# Reading an antibody interface on the RNF25 RWD domain

The starting design is an antibody Fv that sits across a largely helical face of the RWD domain of mouse RNF25, an E3 ubiquitin-protein ligase. Every structure here is a computational prediction, and every outcome is computed from the modelled interface rather than measured.

Target: SEVEVLESIYLDELQVMKGNGRSPWEIFITLHPATAEVQDSQFVCFTLVLRIPVQYPHEVPQISIRNPRGLSDEQIHKISQALGHVAKEGLGTAMLYELIEKGKEILTDN

Starting design: VH: QVQLVQSGAEVKKPGASVKVSCKAFGYNIIYFYMHWVRQAPGQGLEWVGWINPDNGETNYAQKFQGRVTMTRDTSISTAYMELSRLRSDDTAVYYCARSTTPSSPLRIWGQGTMVTVSS VL: DIQMTQSPSSVSASVGDRVTIACRASESVEIFLNWYQQRPGKAPQLLIYASDLRRSGVPSRFSGSGSGTDFTLTINSLQPEDFATYYCQQSGGEPWTFGGGTKLEIK

Predicted complex (target, then binder):
């Protein structure tokens, strides 16, 4: 049901890959700064990949950053650290929305 | 355990200022937003504003603009709210509360600080 | 500002009853509506967020619903610990605003 809420919020921006016996559920979303509408160019973005373990939300999702644009290795590392911290603090609760929104916010602040 | 511990009750005269502290335990404050919410005796909840402890950015409800200042000291994991030019209708319990983003739910609350403004 | 109107302002009920609390926003907040419980002398505590998601540890007798402007919190089979004040809060548009609260009292 958390995934259904996310689909209603993000619509076609969110891609969901359902799990099977070998692969966990995965969520893909390309994140842009909130200010992207002011300038139509997408100077900064990345694709957030959340791999959802069987024990979720009692185990944190695996967080990957793919296809970064306009971001240094140092910035990518900072984003990964921030998202990891948010995930750990969210253990036991539905946290995927907050992870996505935090990623968007970090991009906006940079 | 994640916990927010606030400073003790304050009694102030009209026209004075008060500074309430909120010390965070069990996490690094730079990854989360700190909100302040107040509650006058027998009344409901009122959002005062938030601070991003990472960069010091703040956002205040318009009612408090010009009278409230939110700051932080990350070296001691503490957020602050200062309210100036106090009036009797500022008498309230002031809560700090943590969210992940500015629009996220307030998941962790401090115990509250009673501020009484009386002649 | 988005005004949040909560009704009723108070309700008396017995253990085992079902109670429904309404919250109306002056303009759409989509699903960005949270519910908090406040016991006397305590800080508020998050119950429901994103209209219908329960915080971990919140009993299933609490449920939320709604989107846009009209939201409800339903408490099935009231327990003695549920007698408290309940607040809705929107995070769809700054500034964040709360409903006026609903005090749930034992009959």
């Amino acid at each position: 049901s958390e995934v259904e809420v996310l689909e209603s919020i993000y619509l076609d921006e969110l891609q969901v890959m359902k799990g099977n016996g070998r692969s966990p559920w995965e969520i893909f979303i390309t994140l842009h700064p909130a200010t992207a509408e002011v300038q139509d160019s997408q100077f900064v973005c990345f694709t957030l990949v959340l791999r959802i373990p069987v024990q979720y939300p009692h185990e944190v999702p695996q967080i990957s950053i793919r296809n970064p644009r306009g971001l240094s290795d140092e910035q990518i590392h900072k984003i990964s650290q921030a998202l990891g911290h948010v995930a750990k603090e969210g253990l036991g609760t539905a946290m995927l929305y907050e992870l996505i929104e935090k990623g968007k916010e970090i991009l906006t602040d940079n | 355990q994640v916990q927010l511990v606030q400073s003790g009750a304050e009694v102030k005269k009209p026209g004075a200022s008060v500074k309430v502290s909120c010390k965070a335990f069990g996490y690094n404050i730079i990854y989360f937003y700190m909100h302040w919410v107040r509650q006058a005796p027998g009344q409901g909840l009122e959002w005062v504003g938030w601070i991003n402890p990472d960069n010091g950015e703040t956002n205040y409800a318009q009612k408090f603009q010009g009278r409230v200042t939110m700051t932080r000291d990350t070296s001691i994991s503490t957020a602050y709210m200062e309210l100036s030019r106090l009036r009797s209708d500022d008498t309230a319990v002031y809560y700090c509360a943590r969210s992940t983003t500015p629009s996220s739910p307030l998941r962790i609350w401090g115990q509250g600080t009673m501020v009484t403004v009386s002649s | 500002d988005i005004q949040m109107t909560q009704s009723p302002s108070s309700v008396s009920a017995s253990v085992g009853d079902r109670v429904t609390i309404a919250c109306r926003a002056s303009e759409s907040v989509e699903i960005f509506l949270n519910w908090y419980q406040q016991r006397p002398g305590k800080a508020p505590q998050l119950l429901i967020y994103a209209s219908d998601l329960r915080r971990s540890g919140v009993p299933s007798r609490f449920s939320g619903s709604g989107s846009g402007t009209d939201f409800t919190l339903t408490i099935n089979s009231l327990q003695p610990e549920d007698f408290a004040t309940y607040y809705c809060q929107q995070s769809g548009g700054e500034p964040w605003t709360f409903g006026g609260g609903t005090k749930l009292e034992i009959k």

Binder residues carry H: for the heavy chain or L: for the light chain, and unprefixed residues belong to the target. Numbering is sequential along each chain, not by an antibody scheme.

H:Tyr31 and H:Phe32 lie along the helix bearing Ala82, His85, Val86 and Glu89. H:Arg98 and H:Arg107 form salt bridges with Glu89 and Glu98, respectively, and H:Tyr33 hydrogen-bonds to Glu105. The light chain covers Ile9, Tyr97 and the loop from Gly92 to Ala94. This design is the current lead as the trials begin.

## L:p.Ser56Thr

What does one extra methyl group in CDR-L2 do? The swap is predicted to be strongly deleterious and is dropped. L:Ser56 rests against Gly92 and Thr93 and hydrogen-bonds to the Gly92 backbone. Threonine may crowd this loop, but the variant yields no reliable pose in which to check.

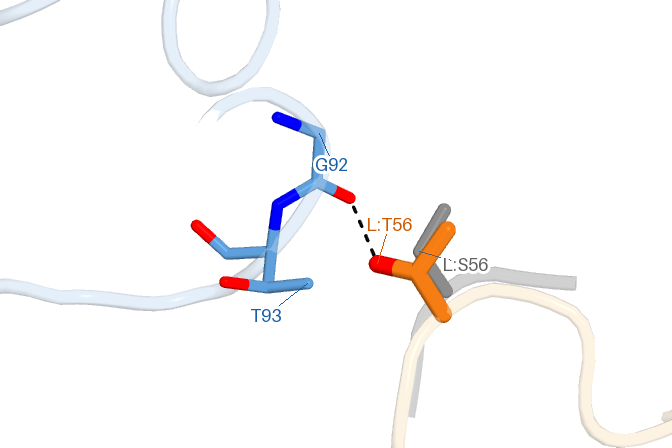
L:p.Ser56Thr, with the old side chain in gray, the new one in orange, and target Gly92 and Thr93 in blue. These views use one predicted model apiece and draw its polar contacts as dashes; the discussion ignores those that don't recur across predictions.

## H:p.Phe32Tyr + H:p.Thr100Val

What if CDR-H1 gains a hydroxyl while CDR-H3 loses one? The pair is predicted to be strongly deleterious, so the starting design stays. Beforehand, H:Phe32 touches Val86 and Glu89, while H:Thr100 nestles among Val86, Glu98 and Lys102 and hydrogen-bonds to Glu98. Afterward, the binder cannot be placed with confidence, and neither swap can be blamed alone.

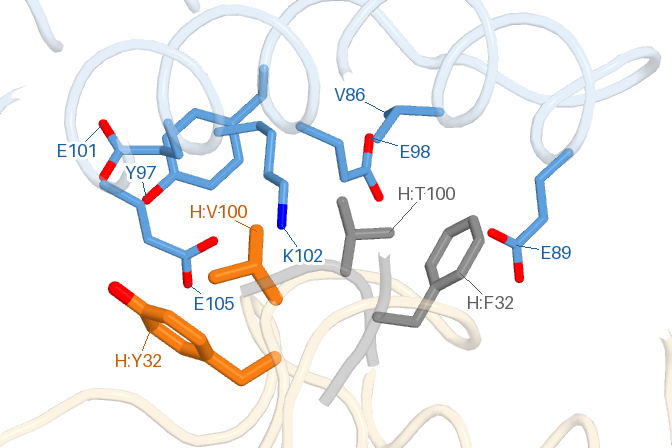
H:p.Phe32Tyr + H:p.Thr100Val, shown with target Val86, Glu89, Glu98 and Lys102.

## H:p.Thr100Val + L:p.Asp52Leu

How does that valine fare alongside a leucine in CDR-L2? This combination is predicted to be beneficial and becomes the current lead. H:Val100 gives up the hydrogen bond to Glu98 but keeps threonine's packing and the backbone hydrogen bond with Lys102. L:Leu52 settles against Val5, which aspartate only grazed, and H:Tyr33 gains a hydrogen bond to Asp109. A nonpolar partner plausibly suits Val5, though the trial cannot divide the credit.

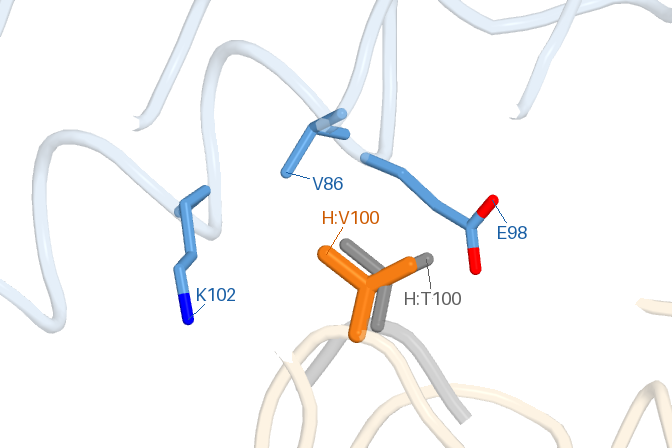
H:p.Thr100Val among target Val86, Glu98 and Lys102.

## H:p.Ser104Arg

Does a positive charge belong at this CDR-H3 position? Arginine is predicted to be strongly deleterious and is discarded. H:Ser104 only brushes Glu98, so a salt bridge looks possible, yet no dependable pose emerges. The long side chain may simply lack room.

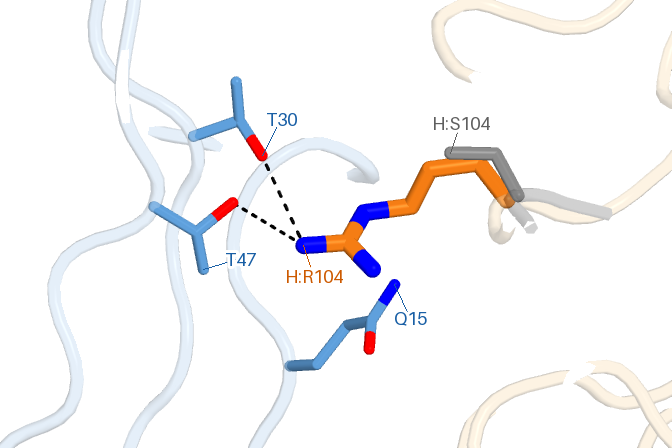
H:p.Ser104Arg, with the previous binder overlaid on the new pose and target Gln15, Thr30 and Thr47 drawn.

## H:p.Asn28Asp + L:p.Ile31Phe

What follows from an acid in CDR-H1 and an aromatic ring in CDR-L1? Together they are predicted to be strongly beneficial, and both carry forward. Neither H:Asn28 nor H:Asp28 holds a steady target contact, and L:Phe31 leans on Ile9 as isoleucine did, so the local contacts do not explain the gain.

Elsewhere, H:Arg107 and L:Ser56 replace L:Tyr49 as hydrogen-bond partners of the Ala94 backbone, L:Ser56 loses its bond to Gly92, and L:Leu53 reaches Glu2. This suggests that the Fv settles a little differently.

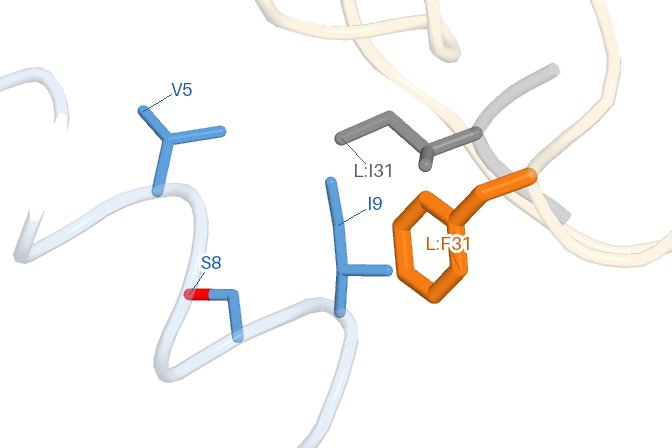
L:p.Ile31Phe beside target Val5, Ser8 and Ile9.

## H:p.Tyr31Asn + L:p.Leu53Ala

What happens when side chains shrink in CDR-H1 and CDR-L2? The predicted effect is strongly deleterious, and the current lead stands. H:Asn31 keeps tyrosine's contact with His85 but loses Ala82 and the backbone hydrogen bond with Lys102. L:Ala53 touches only Val5, whereas leucine also reached Glu2 and Tyr97. Thinner packing at either site, or both, is a likely cause.

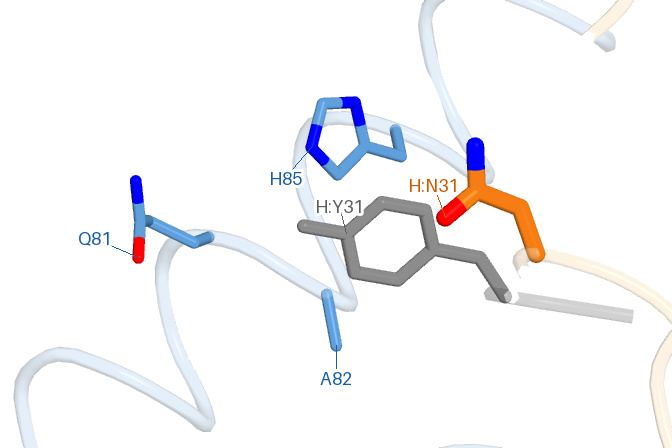
H:p.Tyr31Asn near target Gln81, Ala82 and His85.

## H:p.Phe32Tyr

What does the CDR-H1 hydroxyl do as a single swap? It is predicted to be neutral and is not kept. H:Tyr32 preserves the ring's contacts with Val86 and Glu89 and adds a hydrogen bond to Glu89, while H:Tyr27 loses touch with that glutamate. A new hydrogen bond competes with bonds to water, which may leave little net gain.

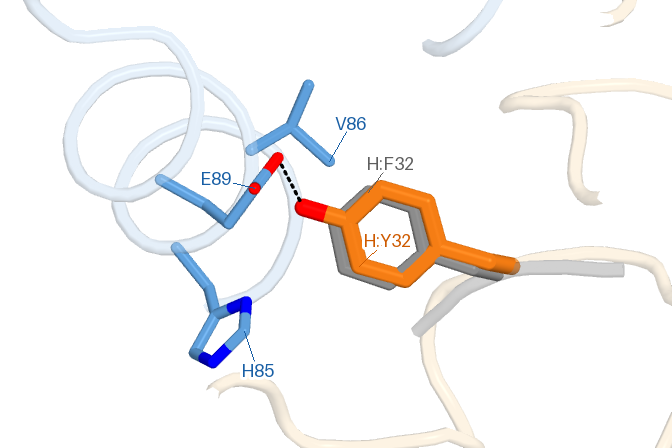
H:p.Phe32Tyr alongside target His85, Val86 and Glu89.

## L:p.Phe32Lys

How does trading a CDR-L1 ring for a positive charge turn out? Lysine is predicted to be slightly beneficial and joins the current lead. By now L:Phe32 only skims Tyr97 and Glu101, whereas L:Lys32 forms a salt bridge with Glu101. The swap appears to give up little packing in return for a complementary charge.

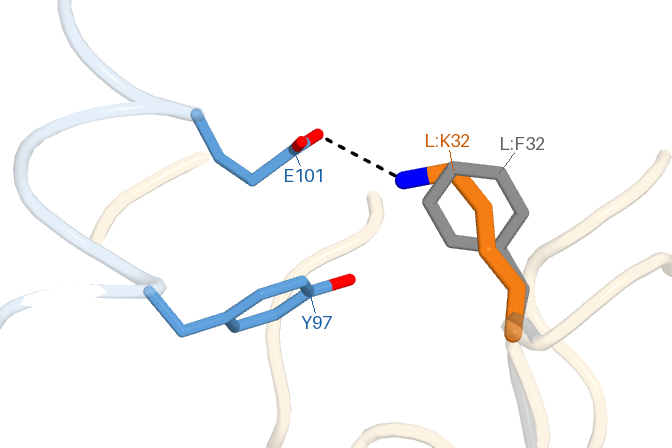
L:p.Phe32Lys with target Tyr97 and Glu101.

## H:p.Phe32Tyr with L:Lys32 present

And how does the heavy-chain tyrosine fare in this background? Here it is predicted to be slightly beneficial, and it is retained. Again it keeps phenylalanine's packing on Val86 and Glu89 and adds a hydrogen bond to Glu89. These contacts do not explain the small difference from the neutral trial. The current lead now holds both H:Tyr32 and H:Val100, the pair that fared so poorly in the starting design, so a predicted outcome can depend on the surrounding sequence.

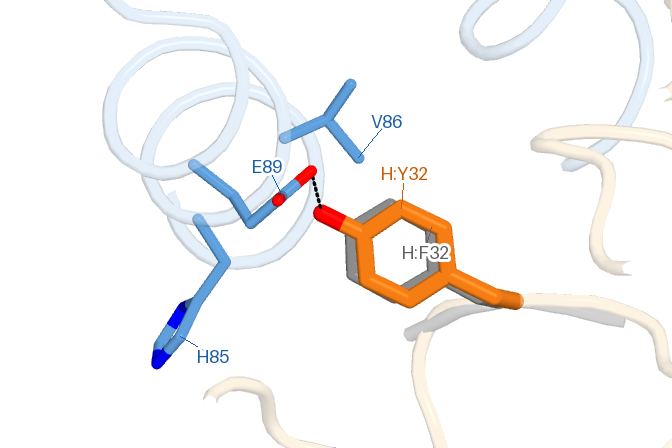
H:p.Phe32Tyr next to target His85, Val86 and Glu89.

## H:p.Ser104Thr

What about threonine at the CDR-H3 site where arginine was tried? This swap is predicted to be beneficial and carries forward. Serine made only glancing contact with Glu98 and Glu101, while H:Thr104 fits against both and against Tyr97. The added methyl probably fills a small gap that cannot accommodate arginine.

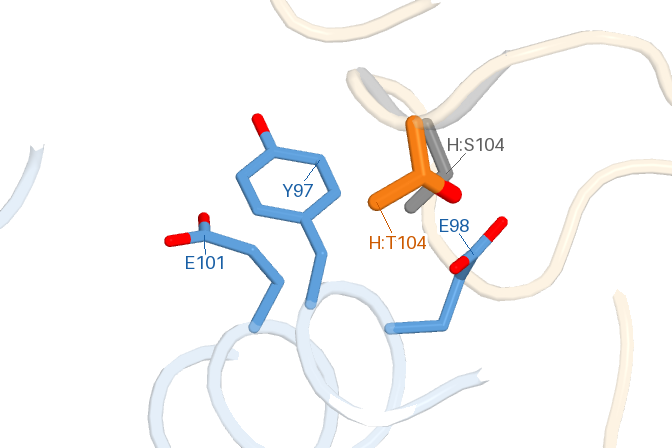
H:p.Ser104Thr among target Tyr97, Glu98 and Glu101.

## L:p.Phe31Tyr

Does a hydroxyl on this CDR-L1 ring matter? The prediction is neutral, so phenylalanine stays. L:Phe31 contacts Ser8 and Ile9, while L:Tyr31 keeps only Ile9 and gains no hydrogen bond to the target. Either ring seems able to cover Ile9.

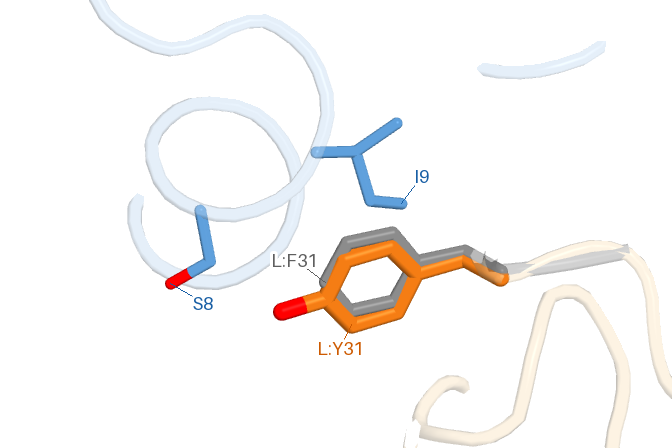
L:p.Phe31Tyr beside target Ser8 and Ile9.

## L:p.Leu53Ile + L:p.Gly92Phe

What comes of moving a branch in CDR-L2 and adding a ring in CDR-L3? The two are predicted to be neutral together, and neither is adopted. L:Ile53 holds Val5 but loses Glu2 and Tyr97, and L:Phe92, like the glycine before it, finds no lasting contact. New polar contacts may compensate: H:Asp54 with Lys78, H:Ser103 with Glu101, and L:Tyr49 with the Ala94 backbone.

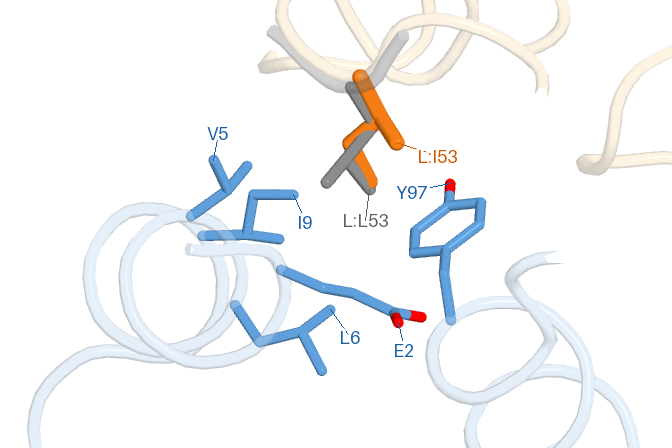
L:p.Leu53Ile, shown with target Glu2, Val5 and Tyr97.

## H:p.Thr101Tyr

How does a large aromatic residue do in the middle of CDR-H3? It is predicted to be strongly deleterious, leaving the current lead unchanged. H:Thr101 lies against Glu101, Lys102 and Glu105. Tyrosine keeps only Glu105 of these, adding hydrogen bonds to its backbone and to Asp109. Meanwhile H:Tyr33 loses its hold on Glu105, and H:Thr104 loses Glu101. The ring apparently makes its bonds at its neighbours' expense.

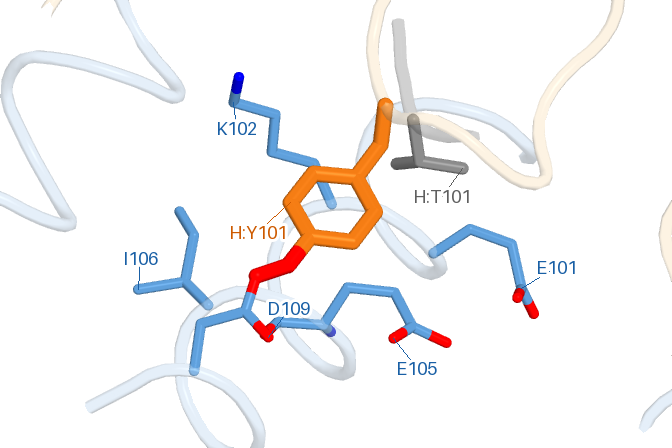
H:p.Thr101Tyr with target Glu101, Lys102, Glu105 and Asp109.

## H:p.Tyr31Ile + H:p.Thr104Leu

What do aliphatic side chains bring to these CDR-H1 and CDR-H3 sites? The pair is predicted to be strongly deleterious and is set aside. H:Ile31 loses Ala82 but retains His85 and the backbone hydrogen bond with Lys102, and H:Leu104 touches the same residues as threonine. Despite new polar contacts elsewhere, H:Tyr32 no longer rests on Val86 and Glu89, nor H:Val100 on Glu98. Either swap could be disturbing the neighbouring packing.

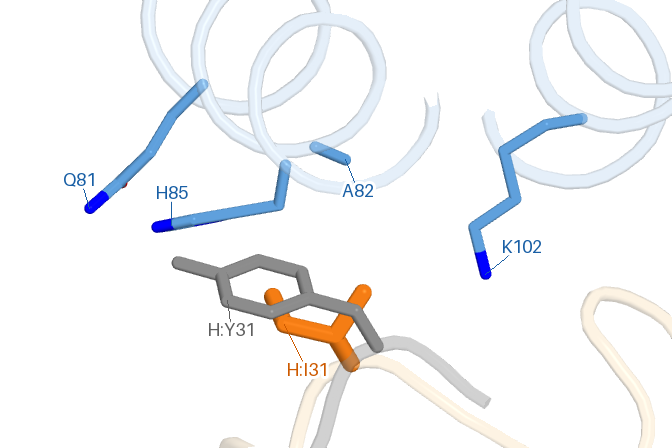
H:p.Tyr31Ile near target Ala82, His85 and Lys102.

## The resulting design and the target's preferences

The best design carries H:p.Asn28Asp + H:p.Phe32Tyr + H:p.Thr100Val + H:p.Ser104Thr + L:p.Ile31Phe + L:p.Phe32Lys + L:p.Asp52Leu. It is predicted to be far better than the start, with a confidently modelled interface.

Final design: VH: QVQLVQSGAEVKKPGASVKVSCKAFGYDIIYYYMHWVRQAPGQGLEWVGWINPDNGETNYAQKFQGRVTMTRDTSISTAYMELSRLRSDDTAVYYCARSVTPSTPLRIWGQGTMVTVSS VL: DIQMTQSPSSVSASVGDRVTIACRASESVEFKLNWYQQRPGKAPQLLIYASLLRRSGVPSRFSGSGSGTDFTLTINSLQPEDFATYYCQQSGGEPWTFGGGTKLEIK

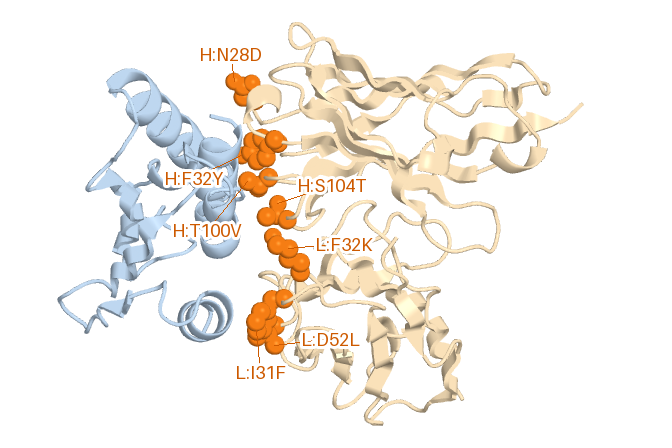
The whole final complex, with the target in pale blue, the binder in pale orange, and side chains that differ from the start as orange spheres.

The predictions favor a binder that meets this target's glutamates with positive charges and hydrogen-bond donors: H:Arg98 and H:Tyr32 at Glu89, H:Arg107 at Glu98, L:Lys32 at Glu101, and H:Tyr33 at Glu105. They favor compact, branched side chains at H:Val100, H:Thr101 and H:Thr104, against the helix running from Tyr97 to Glu105.

The preferred designs also place aromatic H:Tyr31 over Ala82 and His85, and nonpolar L:Phe31, L:Leu52 and L:Leu53 over Val5 and Ile9, although that evidence comes mostly from paired swaps. Small, polar L:Ser56 suits the loop at Thr93 and Ala94.

The models disfavor threonine in place of L:Ser56, tyrosine in place of H:Thr101 and arginine in place of H:Thr104. More broadly, they disfavor added bulk that gains a new bond while displacing the contacts around it.